A phenylalanine near the end of the target's chain lies at the heart of this binding site, among helical leucines and beside a loop with exposed backbone. The target is a LysR family transcriptional regulator from Sphingobium fluviale, possibly just one domain of it, and the binder is a nanobody. All structures here are computed, and every verdict on binding is a prediction drawn from a modelled interface, not a measurement.

Target sequence: MINAGRKRISRVNVRTFDIGKFDLNLLRALHMLLRERNVTRAANELHVTQQAMSGSLKRLRQHFDDPLFIRVGQHLEPTPMVLIFIES

Starting nanobody: EVQLVESGGGLVQPGGSLRLSCAASDYSFSDYIMGWYRQAPGKGREFVAAILLPRVTSYADSVKGRFTISRDNSKNTVYLQMNSLRAEDTAVYYCAADPVSRPGLNYWGQGTQVTVSS

Numbering runs sequentially along each chain, with no antibody scheme. The phenylalanine is target Phe85, met at the outset by Leu53, Arg55 and Val56 of the nanobody's CDR2 loop. Binder Thr57 pairs its backbone with target Phe17 and Ile19, while CDR1 and CDR3 meet the target helix bearing Leu24, Leu27, Arg28 and His31. Each candidate is built on and compared with the working design, the best one so far.

What does D98N, in CDR3, do to the starting nanobody?

Result: Predicted binding is essentially unchanged, and the mutation is not kept. Binder Asp98 forms a salt bridge with target Arg28, and the neutral Asn98 offers a hydrogen bond instead. Binder Asp31 also gains a salt bridge to target Arg35, so gains and losses may cancel.

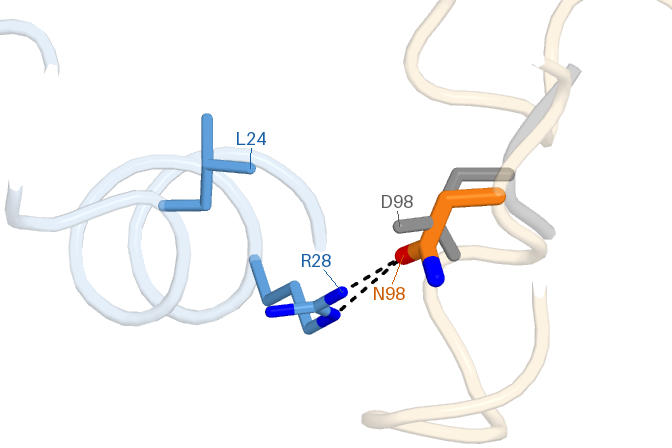
D98N beside target Leu24 and Arg28, with the old side chain gray, the new one orange and target residues blue. Throughout, dashed lines are the polar contacts of just the one model drawn; the text goes by what most predictions agree on, which may be fewer bonds.

How does I33L/R55Y, spanning CDR1 and CDR2, fare?

Result: The calculation disfavors it. Binder Ile33 rests against target Leu24, Leu27 and Arg28, while binder Arg55 touches target Arg15, Ile84 and Phe85 and pairs its charge with Glu87. Tyrosine cannot make that salt bridge, but the candidate cannot be placed reliably, and either mutation could be responsible.

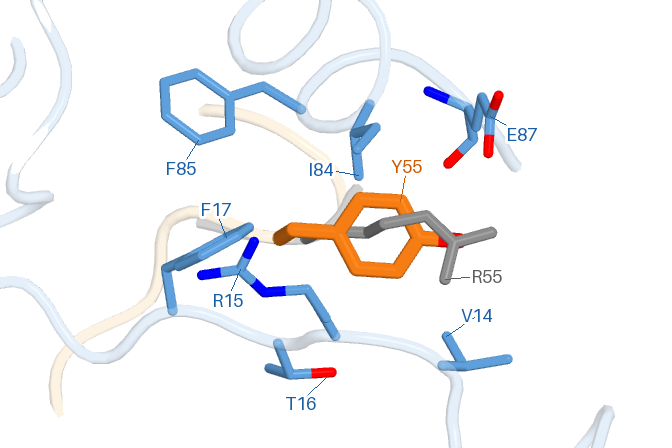
R55Y overlaid on the earlier pose, near target Arg15, Phe17, Ile84, Phe85 and Glu87.

What happens when L53W/P103Y puts aromatic rings into CDR2 and CDR3?

Result: The modelled interaction gets stronger, and both mutations enter the working design. Binder Leu53 touches target Phe85 and Ile86; Trp53 keeps these and also reaches Leu30 and Leu34. Binder Pro103 leans on target Arg28, whereas Tyr103 finds no lasting partner, although its neighbor Arg102 gains contact with target Glu45. A broad indole bridging the hydrophobic faces of two helices is a plausible cause, but the mutations are not tested separately.

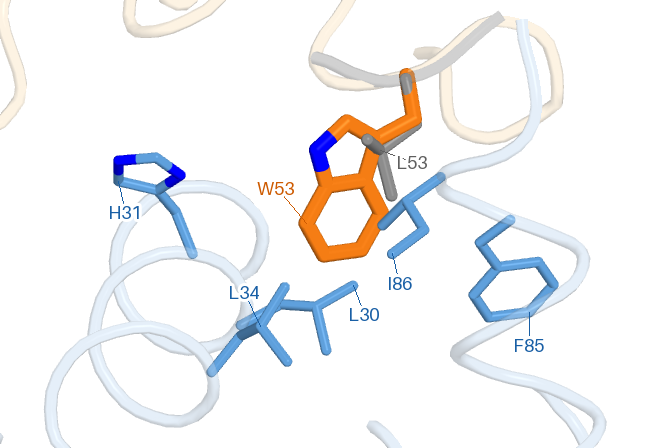
L53W among target Leu30, His31, Leu34, Phe85 and Ile86, with the old binder overlaid on the new pose.

What follows from lengthening a CDR3 side chain with V100L?

Result: Predicted binding is weaker, so valine stays. Binder Leu100 touches target Arg28 and His31 just as Val100 does, but the nanobody shifts, and its Arg102 loses a salt bridge, a backbone hydrogen bond and packing with target Glu45. The extra bulk may displace the loop without reaching anything new.

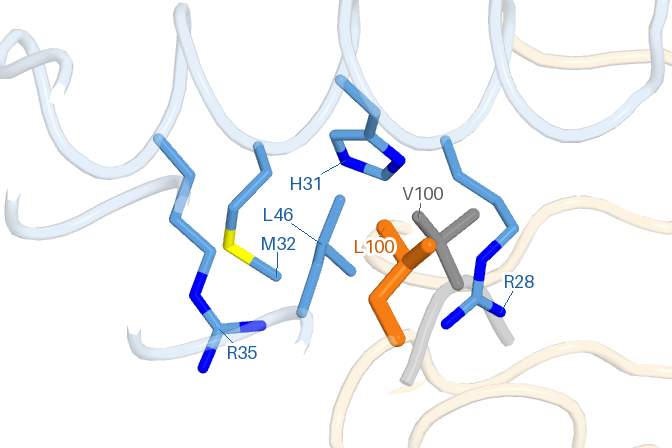
V100L with target Arg28, His31, Met32, Arg35 and Leu46.

How does the calculation judge L52I/V56H, both in CDR2?

Result: It is strongly disfavored. In the working design, Leu52 lies against target Leu30 and His31, and Val56 against target Phe64 and Phe85. The candidate has no dependable pose from which to read contacts. A polar imidazole may suit those phenylalanines poorly, though the altered branching at binder position 52 could also matter.

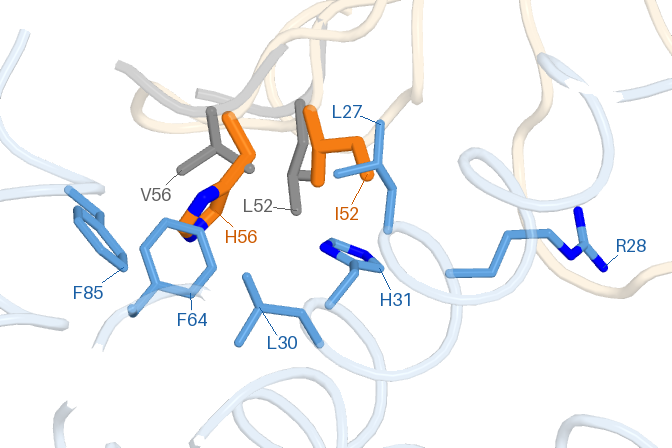
L52I/V56H overlaid on the earlier pose, near target Leu27, Leu30, His31, Phe64 and Phe85.

What about V56F on its own?

Result: The modelled interaction gets weaker. An aromatic ring might seem a natural partner for target Phe64 and Phe85, which binder Val56 touches, yet the candidate's placement becomes uncertain. Since phenylalanine is nonpolar, size or shape is the likelier difficulty.

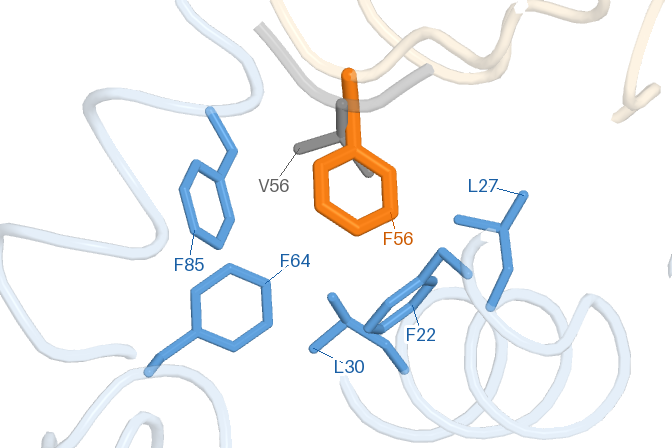
V56F with target Phe22, Leu27, Leu30, Phe64 and Phe85.

And what about V56L on its own?

Result: Predicted binding is much stronger, and Leu56 joins the working design. It keeps valine's contacts with target Phe64 and Phe85 and adds Phe17. Elsewhere, binder Ala50 meets target Phe22, and binder Asp31 and Trp53 settle against target His31. Leucine seems long enough to fill this phenylalanine cluster and able to fit where a flat, rigid ring does not.

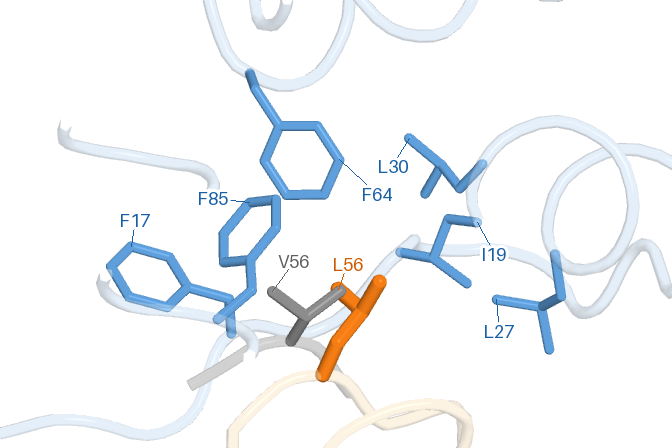
V56L with target Phe17, Ile19, Leu27, Leu30, Phe64 and Phe85.

What is the effect of D98N/L105E, which relocates a negative charge within CDR3?

Result: The modelled interaction stays about level, and neither mutation is adopted. Binder residue 98 still touches target Leu24 and again trades its salt bridge with Arg28 for a hydrogen bond. Binder residue 105 makes no consistent target contact as either leucine or glutamate.

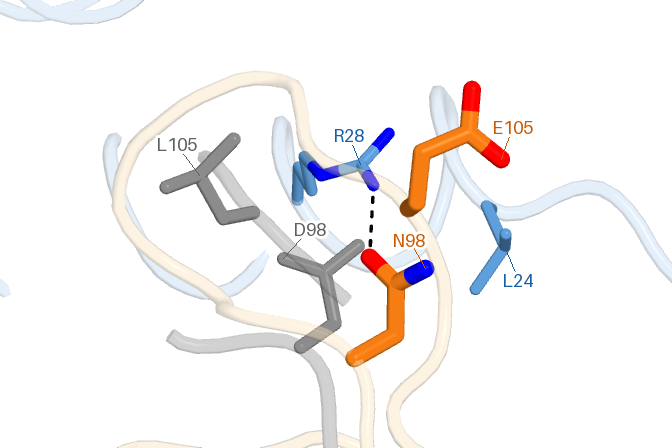
D98N/L105E with target Leu24 and Arg28.

How does CDR2 respond to W53S/T57V?

Result: Predicted binding is much weaker. Binder Trp53 spreads across target Leu30, His31, Leu34, Val82, Phe85 and Ile86, whereas Ser53 only hydrogen-bonds to the Phe85 backbone. Binder Val57 preserves threonine's contact with target Thr16 and its backbone pairing with Phe17 and Ile19. This points toward the missing indole, though T57V cannot be cleared.

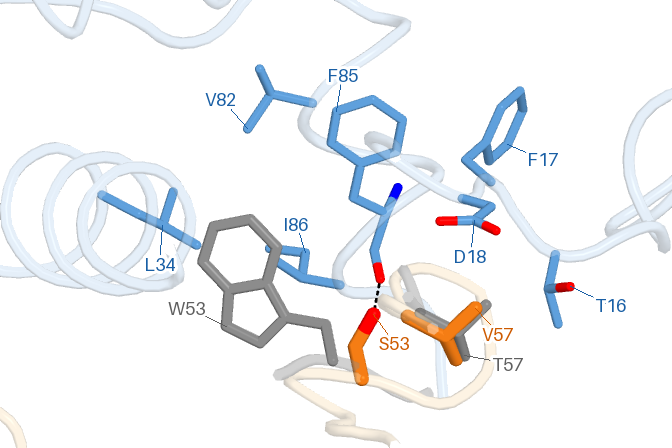
W53S/T57V with target Thr16, Phe17, Leu34, Val82, Phe85 and Ile86.

Where does V100Q/R102H leave the interface?

Result: The calculation heavily disfavors this candidate. Binder Val100 touches target Arg28 and His31; Gln100 keeps His31 and hydrogen-bonds to it, but leaves Arg28. Binder Arg102 lies along target Leu46 and His47, while His102 merely grazes His47. The new hydrogen bond apparently fails to repay the packing lost across the pair.

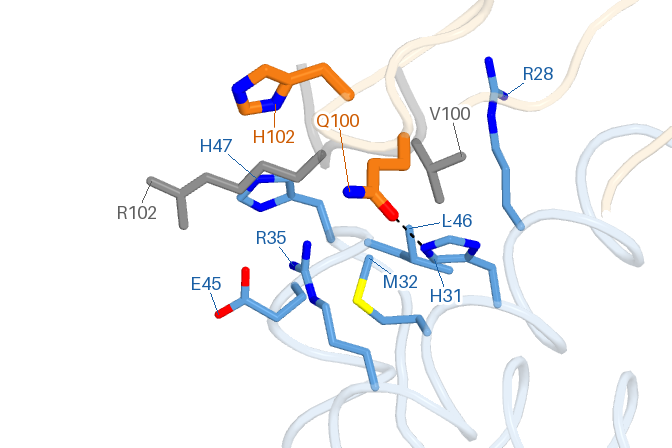
V100Q/R102H with target Arg28, His31, Glu45, Leu46 and His47.

What does D98N do alone in the present working design?

Result: Predicted binding hardly moves, and Asp98 remains. Binder Asn98 keeps the contact with target Leu24 and loses the salt bridge to Arg28, which now hydrogen-bonds to the backbone of binder Pro99. This target arginine seems to accept neutral partners about as readily as a charged one.

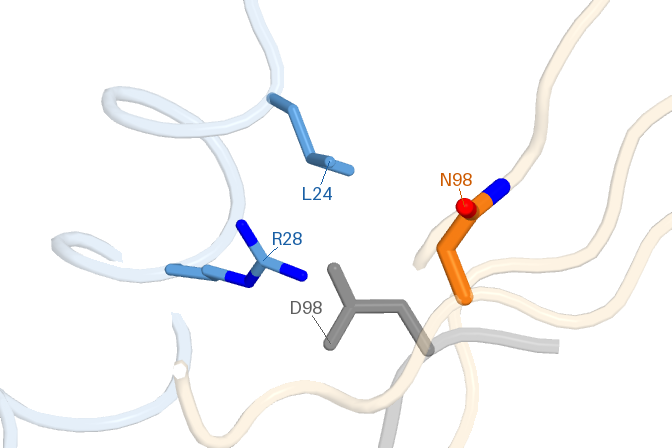
D98N with target Leu24 and Arg28.

How does I33V/W53F fare, with both side chains smaller but still hydrophobic?

Result: The modelled interaction gets far weaker. Binder Val33 retains target Leu24 and Leu27 but lacks isoleucine's reach to Arg28. Binder Phe53 holds target His31, Leu34, Phe85 and Ile86 but gives up tryptophan's contacts with Leu30 and Val82. Reach probably matters as well as hydrophobicity, although the cost cannot be divided between the two mutations.

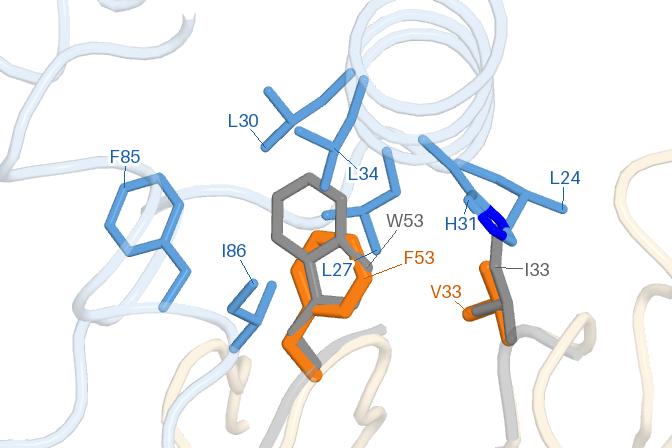
I33V/W53F with target Leu24, Leu27, Leu30, His31, Leu34, Phe85 and Ile86.

What comes of L105E by itself?

Result: Predicted binding is much weaker, and the working design stands. Neither Leu105 nor Glu105 of the binder stays in touch with the target. Elsewhere, binder Asp31, Ser58 and Asp98 lose packing against target His31, Phe22 and Leu24 respectively. An indirect effect is possible, but the contacts do not explain so large a drop, especially as D98N/L105E is neutral.

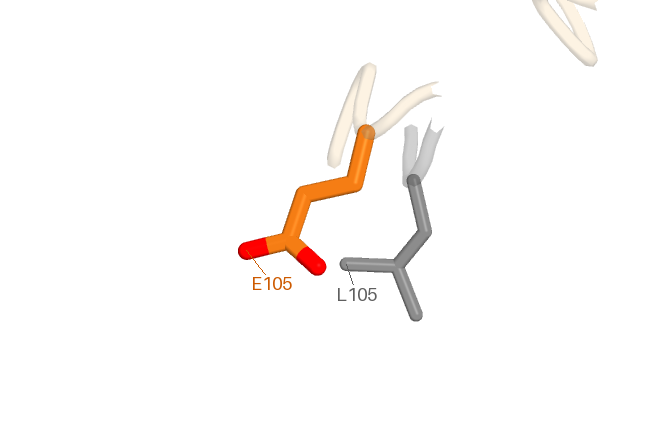
L105E, with no target residue near enough to draw.

What comes of the combination P99H/L105E?

Result: The calculation favors it, and both mutations are carried forward. Binder Pro99 has no regular target partner, whereas the backbone of His99 hydrogen-bonds to target Arg28; binder Glu105 still has none. Binder Tyr103 now rests on target Arg28 and bonds to the Leu46 backbone. Comparison with L105E alone credits P99H, at least when Glu105 is present. Because the new bond uses the backbone, release from proline's rigid ring may matter more than histidine itself.

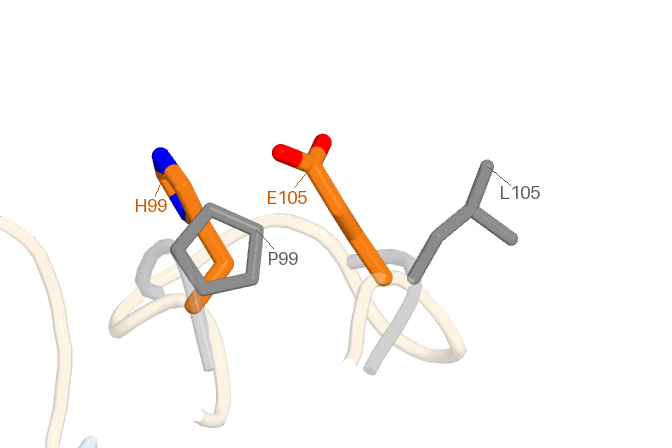
P99H/L105E, with no target residue near enough to draw.

How does W53M/R55K perform, given that it preserves hydrophobic character and positive charge?

Result: The modelled interaction weakens sharply. Binder Met53 keeps target Leu34 and Phe85 but lacks tryptophan's contacts with Leu30, His31 and Ile86. Binder Lys55 still touches target Ile84 and Phe85, but arginine's salt bridge to Glu87, contact with Val14 and backbone bonds to Phe17 and Phe85 are gone. Both positions lose contacts, suggesting that chemical class is no substitute for shape.

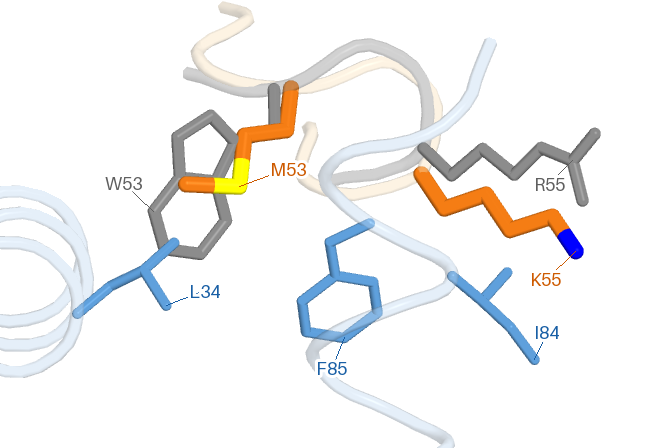
W53M/R55K near target Leu34, Ile84 and Phe85, with the old binder overlaid on the new pose.

What does I33Y/R55N do?

Result: Predicted binding is far weaker. Binder Tyr33 adds target Ile19 to isoleucine's contacts with Leu24 and Leu27. Binder Asn55 keeps the backbone pairing with target Phe17 and Phe85 and bonds to the backbone of Ile84 and Glu87, but loses arginine's Glu87 salt bridge and its packing on Val14, Ile84 and Glu87. Those losses, or crowding by the tyrosine, may outweigh the gains.

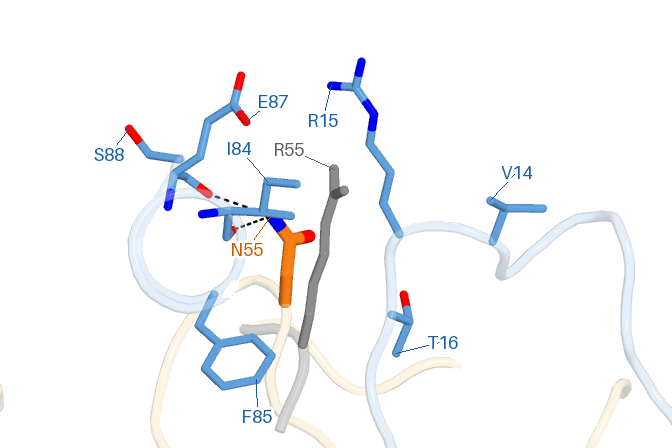
R55N with target Val14, Arg15, Ile84, Phe85 and Glu87.

How does the calculation treat L56F/D98E, which enlarges side chains in CDR2 and CDR3?

Result: It is strongly disfavored, and the working design is retained. The nanobody moves on the target. Binder Phe56 touches target Leu27 and Phe85, giving up leucine's contacts with Phe17 and Phe64, and binder residue 98 leaves target Leu24 for Arg15 and Thr16. Binder Phe47 and Ala50 both lose target Phe22. A poorly fitting ring would agree with V56F, though D98E may contribute.

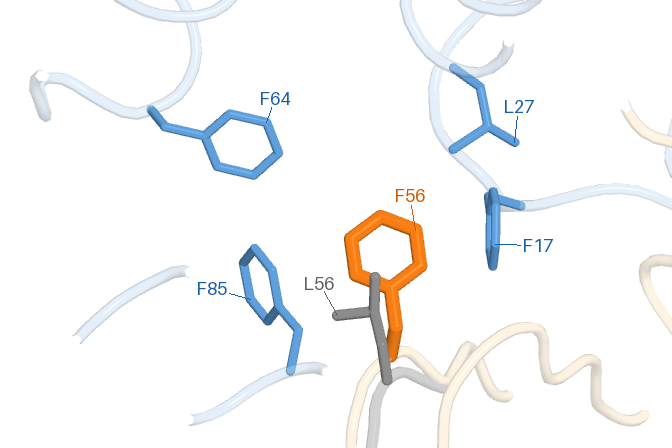
L56F near target Phe17, Leu27, Phe64 and Phe85, with the old binder overlaid on the new pose.

The best design overall carries L53W/V56L/P99H/P103Y/L105E. Its predicted binding is much stronger than that of the starting nanobody, and its interface is modelled with confidence.

Final sequence: EVQLVESGGGLVQPGGSLRLSCAASDYSFSDYIMGWYRQAPGKGREFVAAILWPRLTSYADSVKGRFTISRDNSKNTVYLQMNSLRAEDTAVYYCAADHVSRYGENYWGQGTQVTVSS

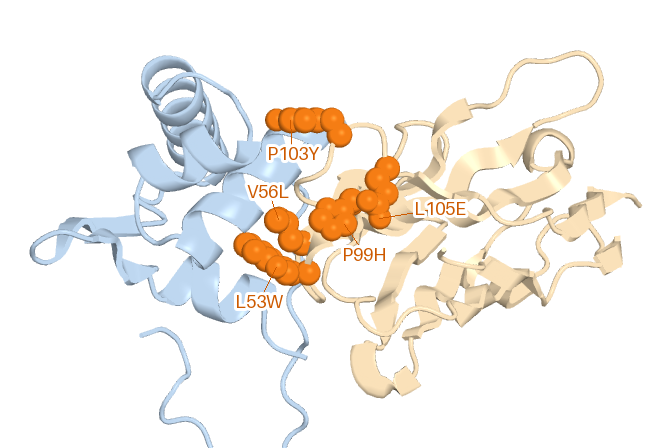
The whole final complex, with the target pale blue, the binder pale orange and side chains that differ from the start as orange spheres.

The predictions favor a binder whose CDR2 surrounds target Phe85. The clearest preference is for leucine at binder position 56, fitted among target Phe17, Phe64 and Phe85. Tryptophan at binder position 53 spans target Leu30, His31, Leu34, Phe85 and Ile86, and arginine at 55 combines packing with a salt bridge to target Glu87. Binder Ile33 covers target Leu24 and Leu27. Every candidate replacing Trp53, Arg55 or Ile33 is disfavored, though always with a second mutation present. Backbone pairing from binder residues 55 and 57 to target Phe17 and Ile19 completes this core.

In CDR3, the calculation prefers compact valine to leucine at position 100, beside target His31, and histidine to proline at 99 when Glu105 is present. Binder Tyr103 ends up against target Arg28 and Leu46, while binder position 98 accepts either aspartate or asparagine. The predictions argue against rings at binder position 56, smaller side chains at 53, substitutes for Arg55, and Glu105 introduced alone.